How does a small helical protein hold on to a surface that mixes aromatic rings, small polar side chains and positive charges? Rings offer broad faces for packing, but polar groups that become buried need partners to replace the water they lose. That is the problem posed by this site on a ClbS/DfsB family four-helix bundle protein from Erysipelotrichaceae.

Target sequence: MARPKTKLELLEQATTQFDKLEDMIKQMTPQQQEANFTYDITGKKEAHWARDKNLRDVLIHLYEWQQLLLHWLKRNLDDGEQTPFLPAPYKWSSYGDMNVMFWEKHQQTSLEEAKTLLRQSHKTVMDVIASLSEDILFTKAKYPWVGTSNIASYCISATCAHYTWAIKKLKLAMKG

Starting minibinder, 70 residues: MVERIIEFLEELLDEHPDDYDFELFHLILRFRAYKASGGSSADSEEELEEIMEDFKELMESMGIDVSGLL

The predicted pose of the binder on its target:
């Protein structure tokens, strides 16, 4: 799919990729859904290969990044603040530590709870995107706290692009 | 050089299939944050090395030769 260039395209692609992710999970048996991944990570350098042990870990990772988006939009658009996307003390140079903190936070979160969290978060993100104008979403450098990017890029990253990432990881896990 | 890399990544993001959108966007944000700091933090040289390593790894994964850019 091409990168979304309009609000309608963004909403459609986010829906399509979320539905695809859910359909993939539904094709897994309950045993497969609960099992730790067994794929070979030799030669894979990204930290998430070692961090994410099972489906629950993948789903809470998606959820937490969506919560970052929602919190960021609320503080800046609704509350009139001028805050960065990553919460203190994290910076883009050290955001891997934040991902580990998210992972640690959810080690007592059940798979069914993770599914519920993500589904509710997805709906909330979709409602927020739908509430914003094309100009707010797609105009580059609209606000200082967006930098030279646009809000739509952060929304794409938290939805359709992140779901595509999760789908690729789960496909590999199902082979292994 | 950082600004040129950002421009290159932005062009890739606009034209590339969505398989790498997440990774490309996050690299762009990391380079922008580095540039905005002016490279003046105590850890700036180590920070740039880490970003550059991840950039090269992503380009290798995408099959893109960036030796002429660097």
């Amino acid at each position: 799919m091409a990168r979304p260039k309009t609000k309608l395209e963004l909403l459609e692609q986010a829906t399509t990729q979320f539905d695809k992710l859910e359909d993939m999970i539904k094709q897994m048996t309950p045993q497969q859904q609960e099992a730790n991944f067994t794929y070979d990570i030799t030669g894979k350098k990204e930290a998430h290969w070692a961090r994410d042990k099972n489906l629950r870990d993948v789903l809470i990772h998606l959820y937490e990044w969506q919560q970052l988006l929602l919190h960021w939009l609320k503080r800046n658009l609704d509350d009139g603040e001028q805050t960065p996307f990553l919460p203190a003390p994290y910076k883009w140079s050290s955001y891997g530590d934040m991902n580990v903190m998210f992972w640690e936070k959810h080690q007592q979160t059940s798979l069914e709870e993770a599914k519920t969290l993500l589904r509710q978060s997805h709906k909330t993100v979709m409602d927020v995107i739908a509430s914003l104008s094309e100009d707010i979403l797609f105009t580059k450098a609209k606000y200082p706290w967006v930098g030279t990017s646009n809000i739509a890029s952060y929304c794409i990253s938290a939805t359709c692009a992140h779901y595509t990432w999760a789908i690729k990881k789960l496909k590999l896990a199902m082979k292994g | 050089m950082v600004e040129r890399i950002i421009e290159f990544l932005e062009e890739l993001l606009d034209e590339h299939p969505d398989d790498y959108d997440f990774e490309l966007f996050h690299l762009i944000l990391r380079f922008r944050a580095y540039k905005a700091s002016g490279g003046s933090s105590a850890d700036s040289e180590e920070e740039l090395e880490e970003i550059m390593e991840d950039f090269k790894e992503l380009m290798e994964s995408m099959g893109i030769d960036v030796s002429g850019l660097l």

Nothing here has been tested experimentally: the structures and all effects on binding are computed. Every change is made in the binder, and each mutant is built from, and compared with, the best design so far.

## Mutant 1

What happens with L13I in helix 1 and F22L, F25Y and A33M in helix 2?

Prediction: The mutant scores far below the starting design and is set aside. Originally, binder F22 rests against target A161 and H162, and binder F25 against target S153, Y154 and S157. The mutant cannot be placed reliably, so no single change can be blamed.

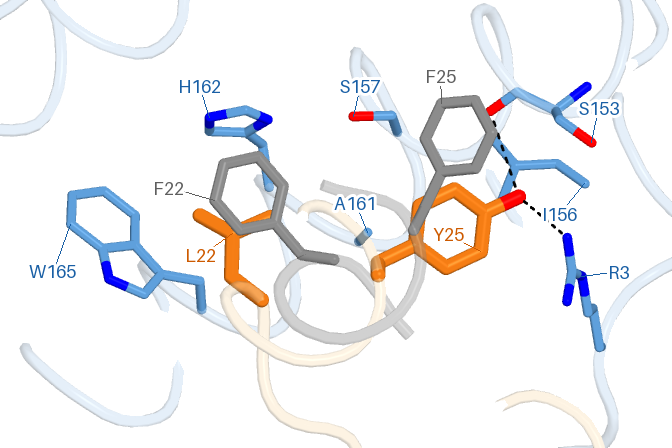
F25Y and F22L near target S153, S157 and H162, with old side chains gray, new ones orange and target residues blue. These views use one predicted model apiece and draw its polar contacts as dashes; some don't hold up in repeat predictions, and the text doesn't count them.

## Mutant 2

How does the binder fare with D19E in the loop, F22W, and E57N and S61E in helix 3?

Prediction: It scores far above the start and becomes the best design so far. W22 keeps the phenylalanine's partners, adds target W65, S157 and W165, and hydrogen-bonds to target H162. E19 retains a backbone hydrogen bond to target K168 and now packs against it, while binder E23 gains a salt bridge to that lysine.

On the other side, N57 gives up a salt bridge to target K45, and E61 sits near the like charge of target E46. The larger ring plausibly drives the gain, but it is not tested alone here.

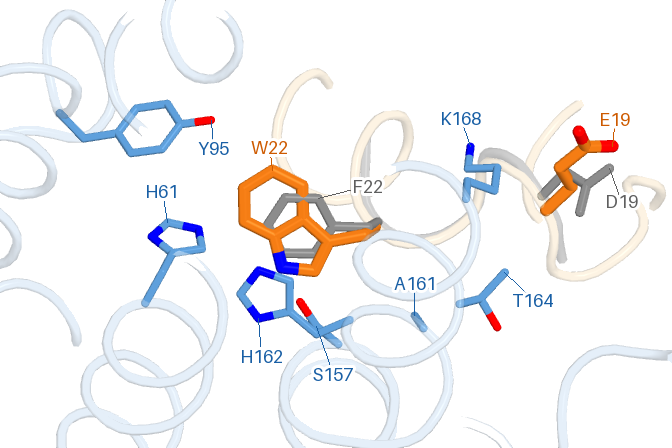
F22W and D19E with target S157, H162 and K168.

## Mutant 3

What follows from L13E, E19T, Y20R and E23K?

Prediction: Predicted affinity is far lower, and the changes are dropped. No dependable pose emerges. E23K puts a positive charge where glutamate pairs with target K168, so repulsion may contribute.

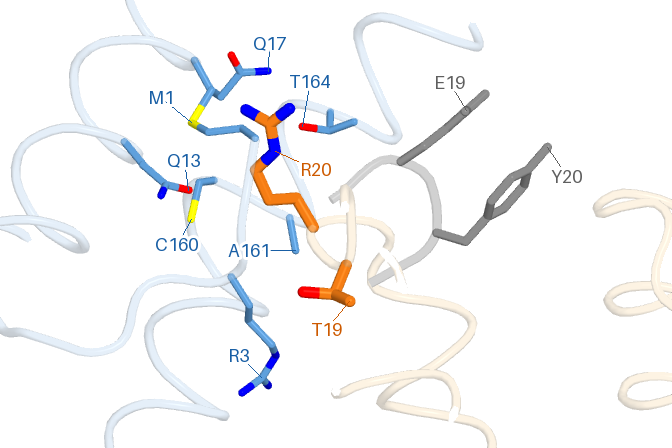
Y20R and E19T overlaid on the earlier pose, with target R3, A161 and T164.

## Mutant 4

What do D21A, F25W, H26L and L29M do to helix 2?

Prediction: Together they are predicted to be advantageous, and all are carried forward. W25 reaches target W65 and W92, still packs against target Y154, and hydrogen-bonds to target S153 and S157. L26 lies against target Y95, whereas the histidine touches target W65 and W92 and hydrogen-bonds to S157.

M29 keeps the leucine's partners, target W92 and Y154, and A21 loses a salt bridge to target R3. The tryptophan seems to take over the histidine's role, though credit belongs to the set.

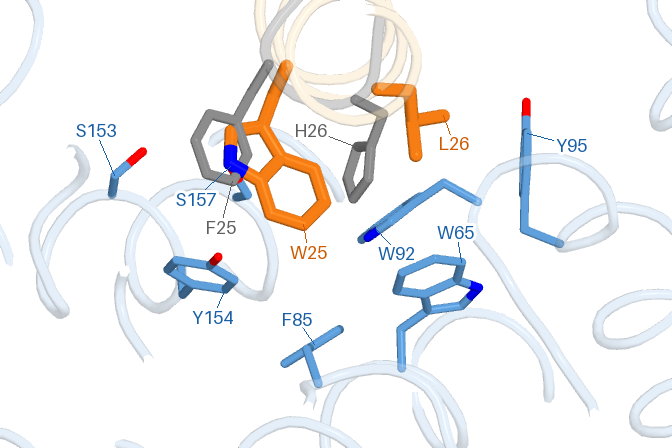
F25W and H26L among target W65, W92, Y95 and S157.

## Mutant 5

Where do E19V, A21K, E47Q and E61K take the design?

Prediction: They are predicted to be severely damaging and are not kept. K61 might be expected to suit target E46, but the pose is too uncertain to tell. Lysine may also fit poorly where binder A21 meets target A161.

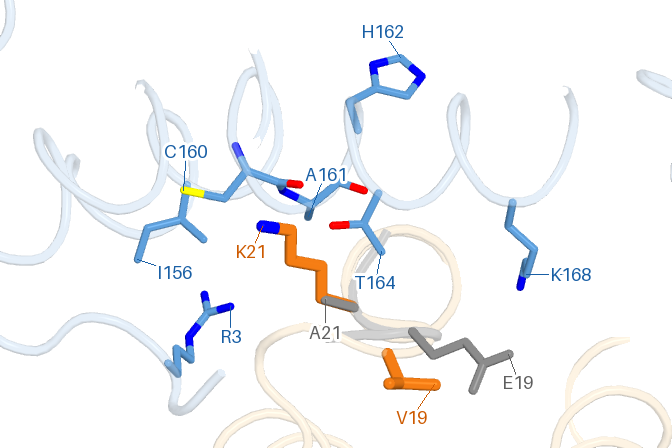
E19V and A21K overlaid on the earlier pose, with target R3, A161 and K168.

## Mutant 6

What about L13K, E23P, A33L and E61I?

Prediction: This mutant falls far below the best design so far, which stands. Its placement is unresolved. Proline removes the salt bridge to target K168 and may distort helix 2, while K13 could repel target R3.

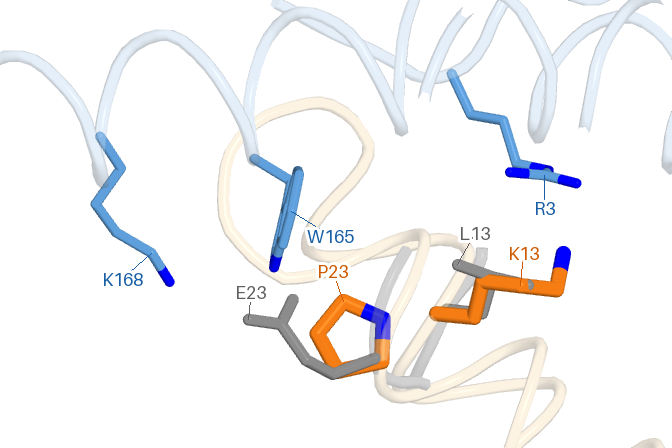
E23P and L13K overlaid on the earlier pose, with target R3, W165 and K168.

## Mutant 7

What is the effect of L58I alone, in helix 3?

Prediction: It is predicted to be tolerated, scoring about level, and is not adopted. Leucine has no lasting contact with the target, and isoleucine only grazes target E46. Binder P17 and D18 lose contacts with the target's N-terminus, apparently at little cost.

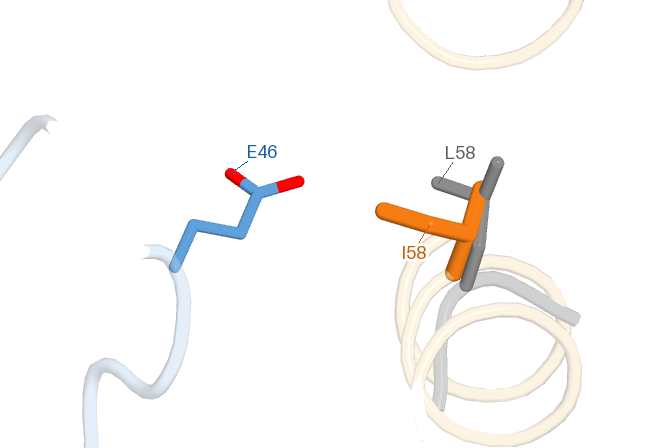
L58I beside target E46.

## Mutant 8

And L13D by itself?

Prediction: Predicted affinity is higher, and this becomes the best design so far. Leucine merely packs against target R3, whereas aspartate forms a salt bridge, the likely source of the gain. The same N-terminal contacts are lost as in mutant 7. Mutant 3 also has an acid here, but its other changes obscure the effect.

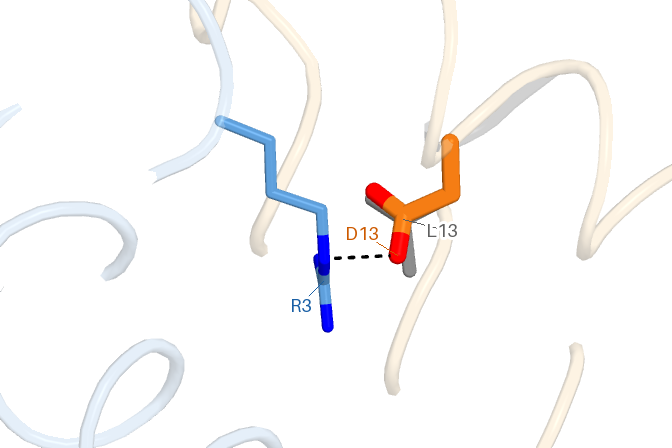
L13D beside target R3.

## Mutant 9

What comes of D13L, Y20R, L26F and R30Y?

Prediction: The mutant scores far below the best design so far and is discarded. It binds in a different modelled pose, without the salt bridge from position 13 to target R3. Position 26 moves from target Y95 to S157, A161 and H162, and position 30 from target W92 and Y95 to A161 and T164. R20 hydrogen-bonds to target T148. New contacts, then, need not make up for old ones.

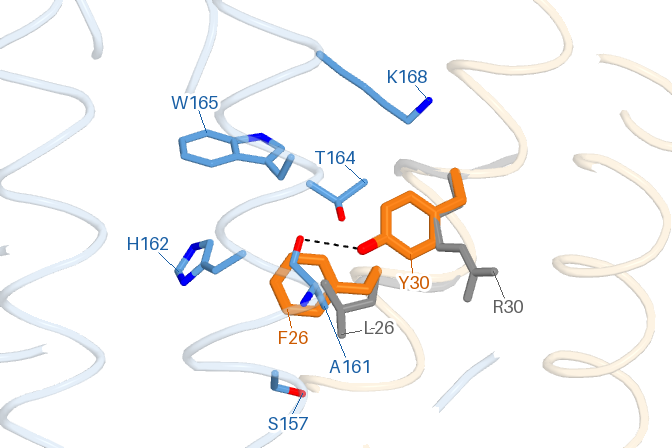
L26F and R30Y with target S157, A161 and T164, the old binder overlaid on the new pose.

## Mutant 10

How do E19D, W22D, W25M and L26S compare?

Prediction: Predicted affinity is much lower, so none is retained. No trustworthy pose is found. Losing both tryptophans probably strips away much of the packing, and D22 would bring a charge among the target's rings.

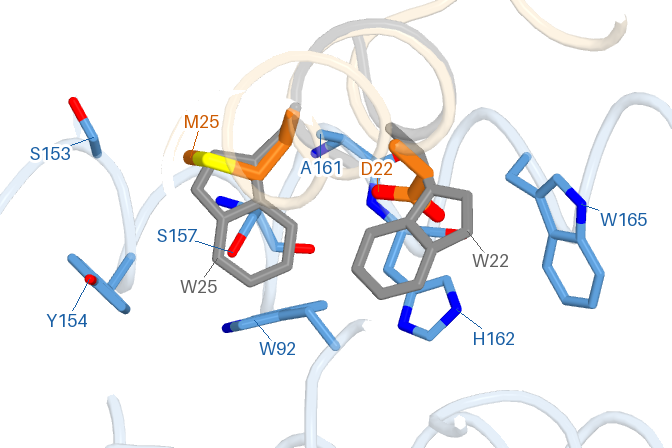
W22D and W25M overlaid on the earlier pose, with target W92, Y154 and H162.

## Mutant 11

What does W25Q do on its own?

Prediction: It is predicted to be damaging, and tryptophan stays. In the best design so far, W25 packs against target W65, F85, W92, Y154 and S157. Glutamine hydrogen-bonds to S157 but leaves the aromatic partners behind. Those bonds, and added contacts with target R3 and W92 elsewhere, apparently cannot replace the ring.

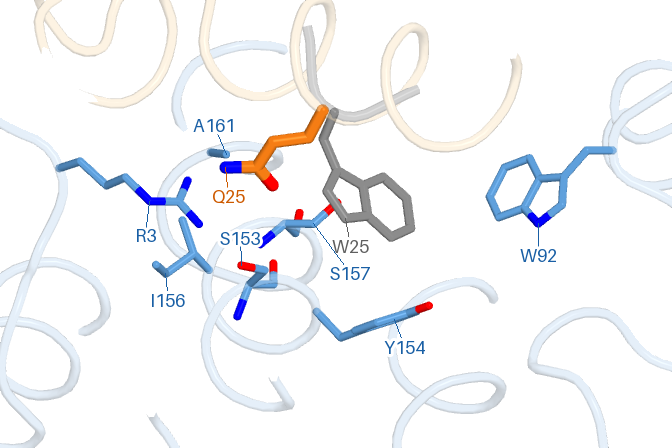
W25Q near target W92, Y154 and S157.

## Mutant 12

What about the single change W22H?

Prediction: It scores below the best design so far and is left behind. Histidine hydrogen-bonds to target S157 and H162 but no longer reaches target W65 or W165, and binder A21 loses contact with target A161. The tryptophan's reach seems to matter more than the polar bonds.

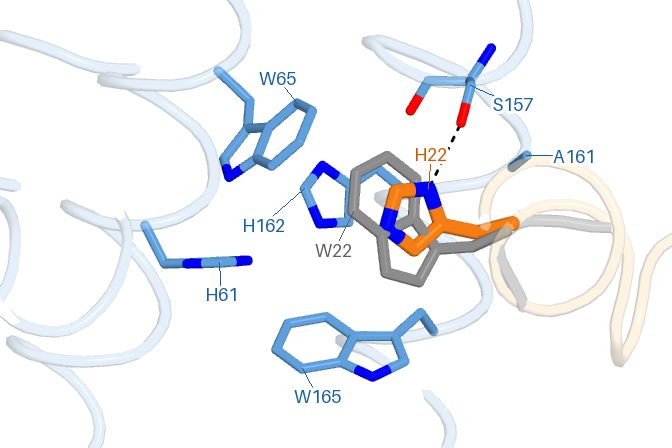
W22H among target W65, S157, H162 and W165.

## Mutant 13

How does the design respond to P17L, E19L and Y20W in the loop, plus E23Q?

Prediction: The combination is predicted to be strongly damaging and goes no further. Its binding geometry is uncertain. Both acids beside target K168 are neutralized, a possible cause, though the loop's shape may shift too.

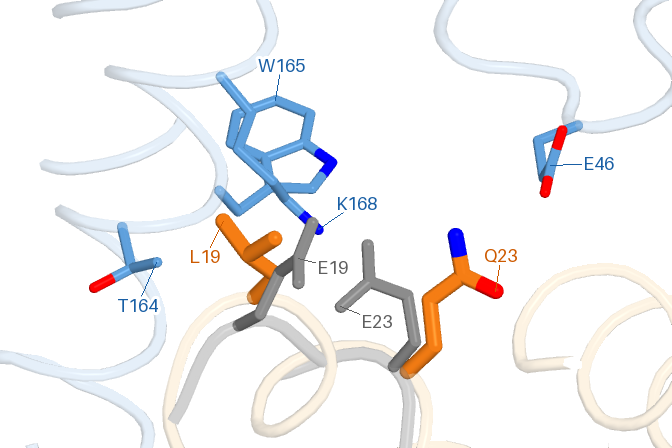
E19L and E23Q overlaid on the earlier pose, with target W165 and K168.

## Mutant 14

What results from A21G, M29K, E47K and E53R?

Prediction: It scores far lower and is passed over. With no reliable pose, we can only infer why: glycine may loosen helix 2, and K29 brings a charge where methionine packs against target W92 and Y154.

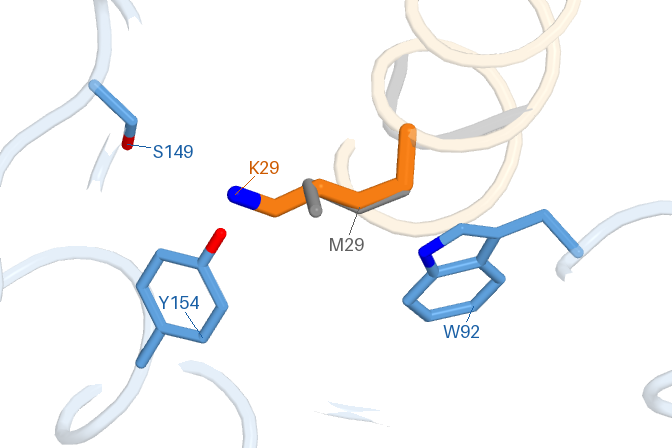
M29K overlaid on the earlier pose, with target W92, S149 and Y154.

## Mutant 15

What do D14Y, M29Y, A33F and N57E bring?

Prediction: Predicted affinity is far lower, and the best design so far is unchanged. No convincing complex emerges. D14Y removes a salt bridge to target K5, and rings at binder positions 29 and 33 may crowd target W92.

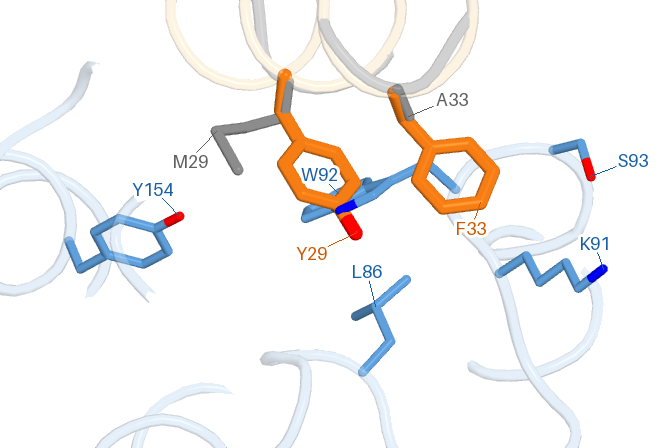
M29Y and A33F overlaid on the earlier pose, with target W92, S93 and Y154.

## What the target wants

The best design overall is mutant 8, which also carries the changes of mutants 2 and 4. It scores far above the start, with a confidently modelled interface.

Final sequence: MVERIIEFLEELDDEHPDEYAWELWLLIMRFRAYKASGGSSADSEEELEEIMEDFKNLMEEMGIDVSGLL

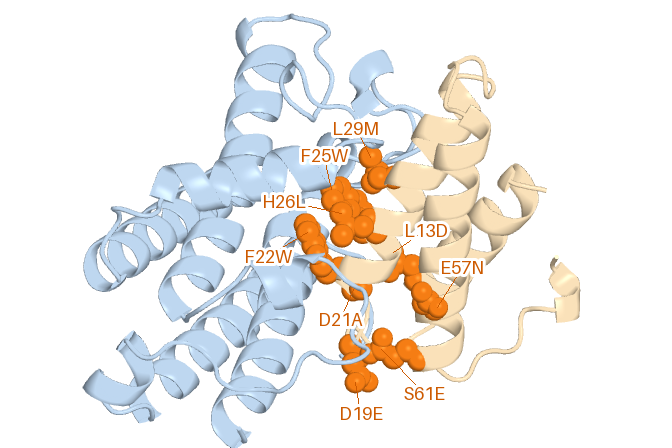
The final complex, target pale blue and binder pale orange, with side chains that differ from the start as orange spheres.

The predictions favor an interface carried by helix 2, with tryptophans at binder positions 22 and 25 reaching the target's aromatic residues. A smaller polar replacement at either position scores lower despite its hydrogen bonds. Around them, binder A21, L26, M29, R30 and A33 supply packing, though none is tested alone.

At the rim, the predictions favor acids facing the target's positive charges: binder D13 with target R3, the one pairing tested in isolation, then D14 with target K5, and E19 and E23 with target K168. On the weaker evidence of combined changes, they argue against removing or reversing these charges, putting proline or glycine in helix 2, and adding bulk at binder position 33.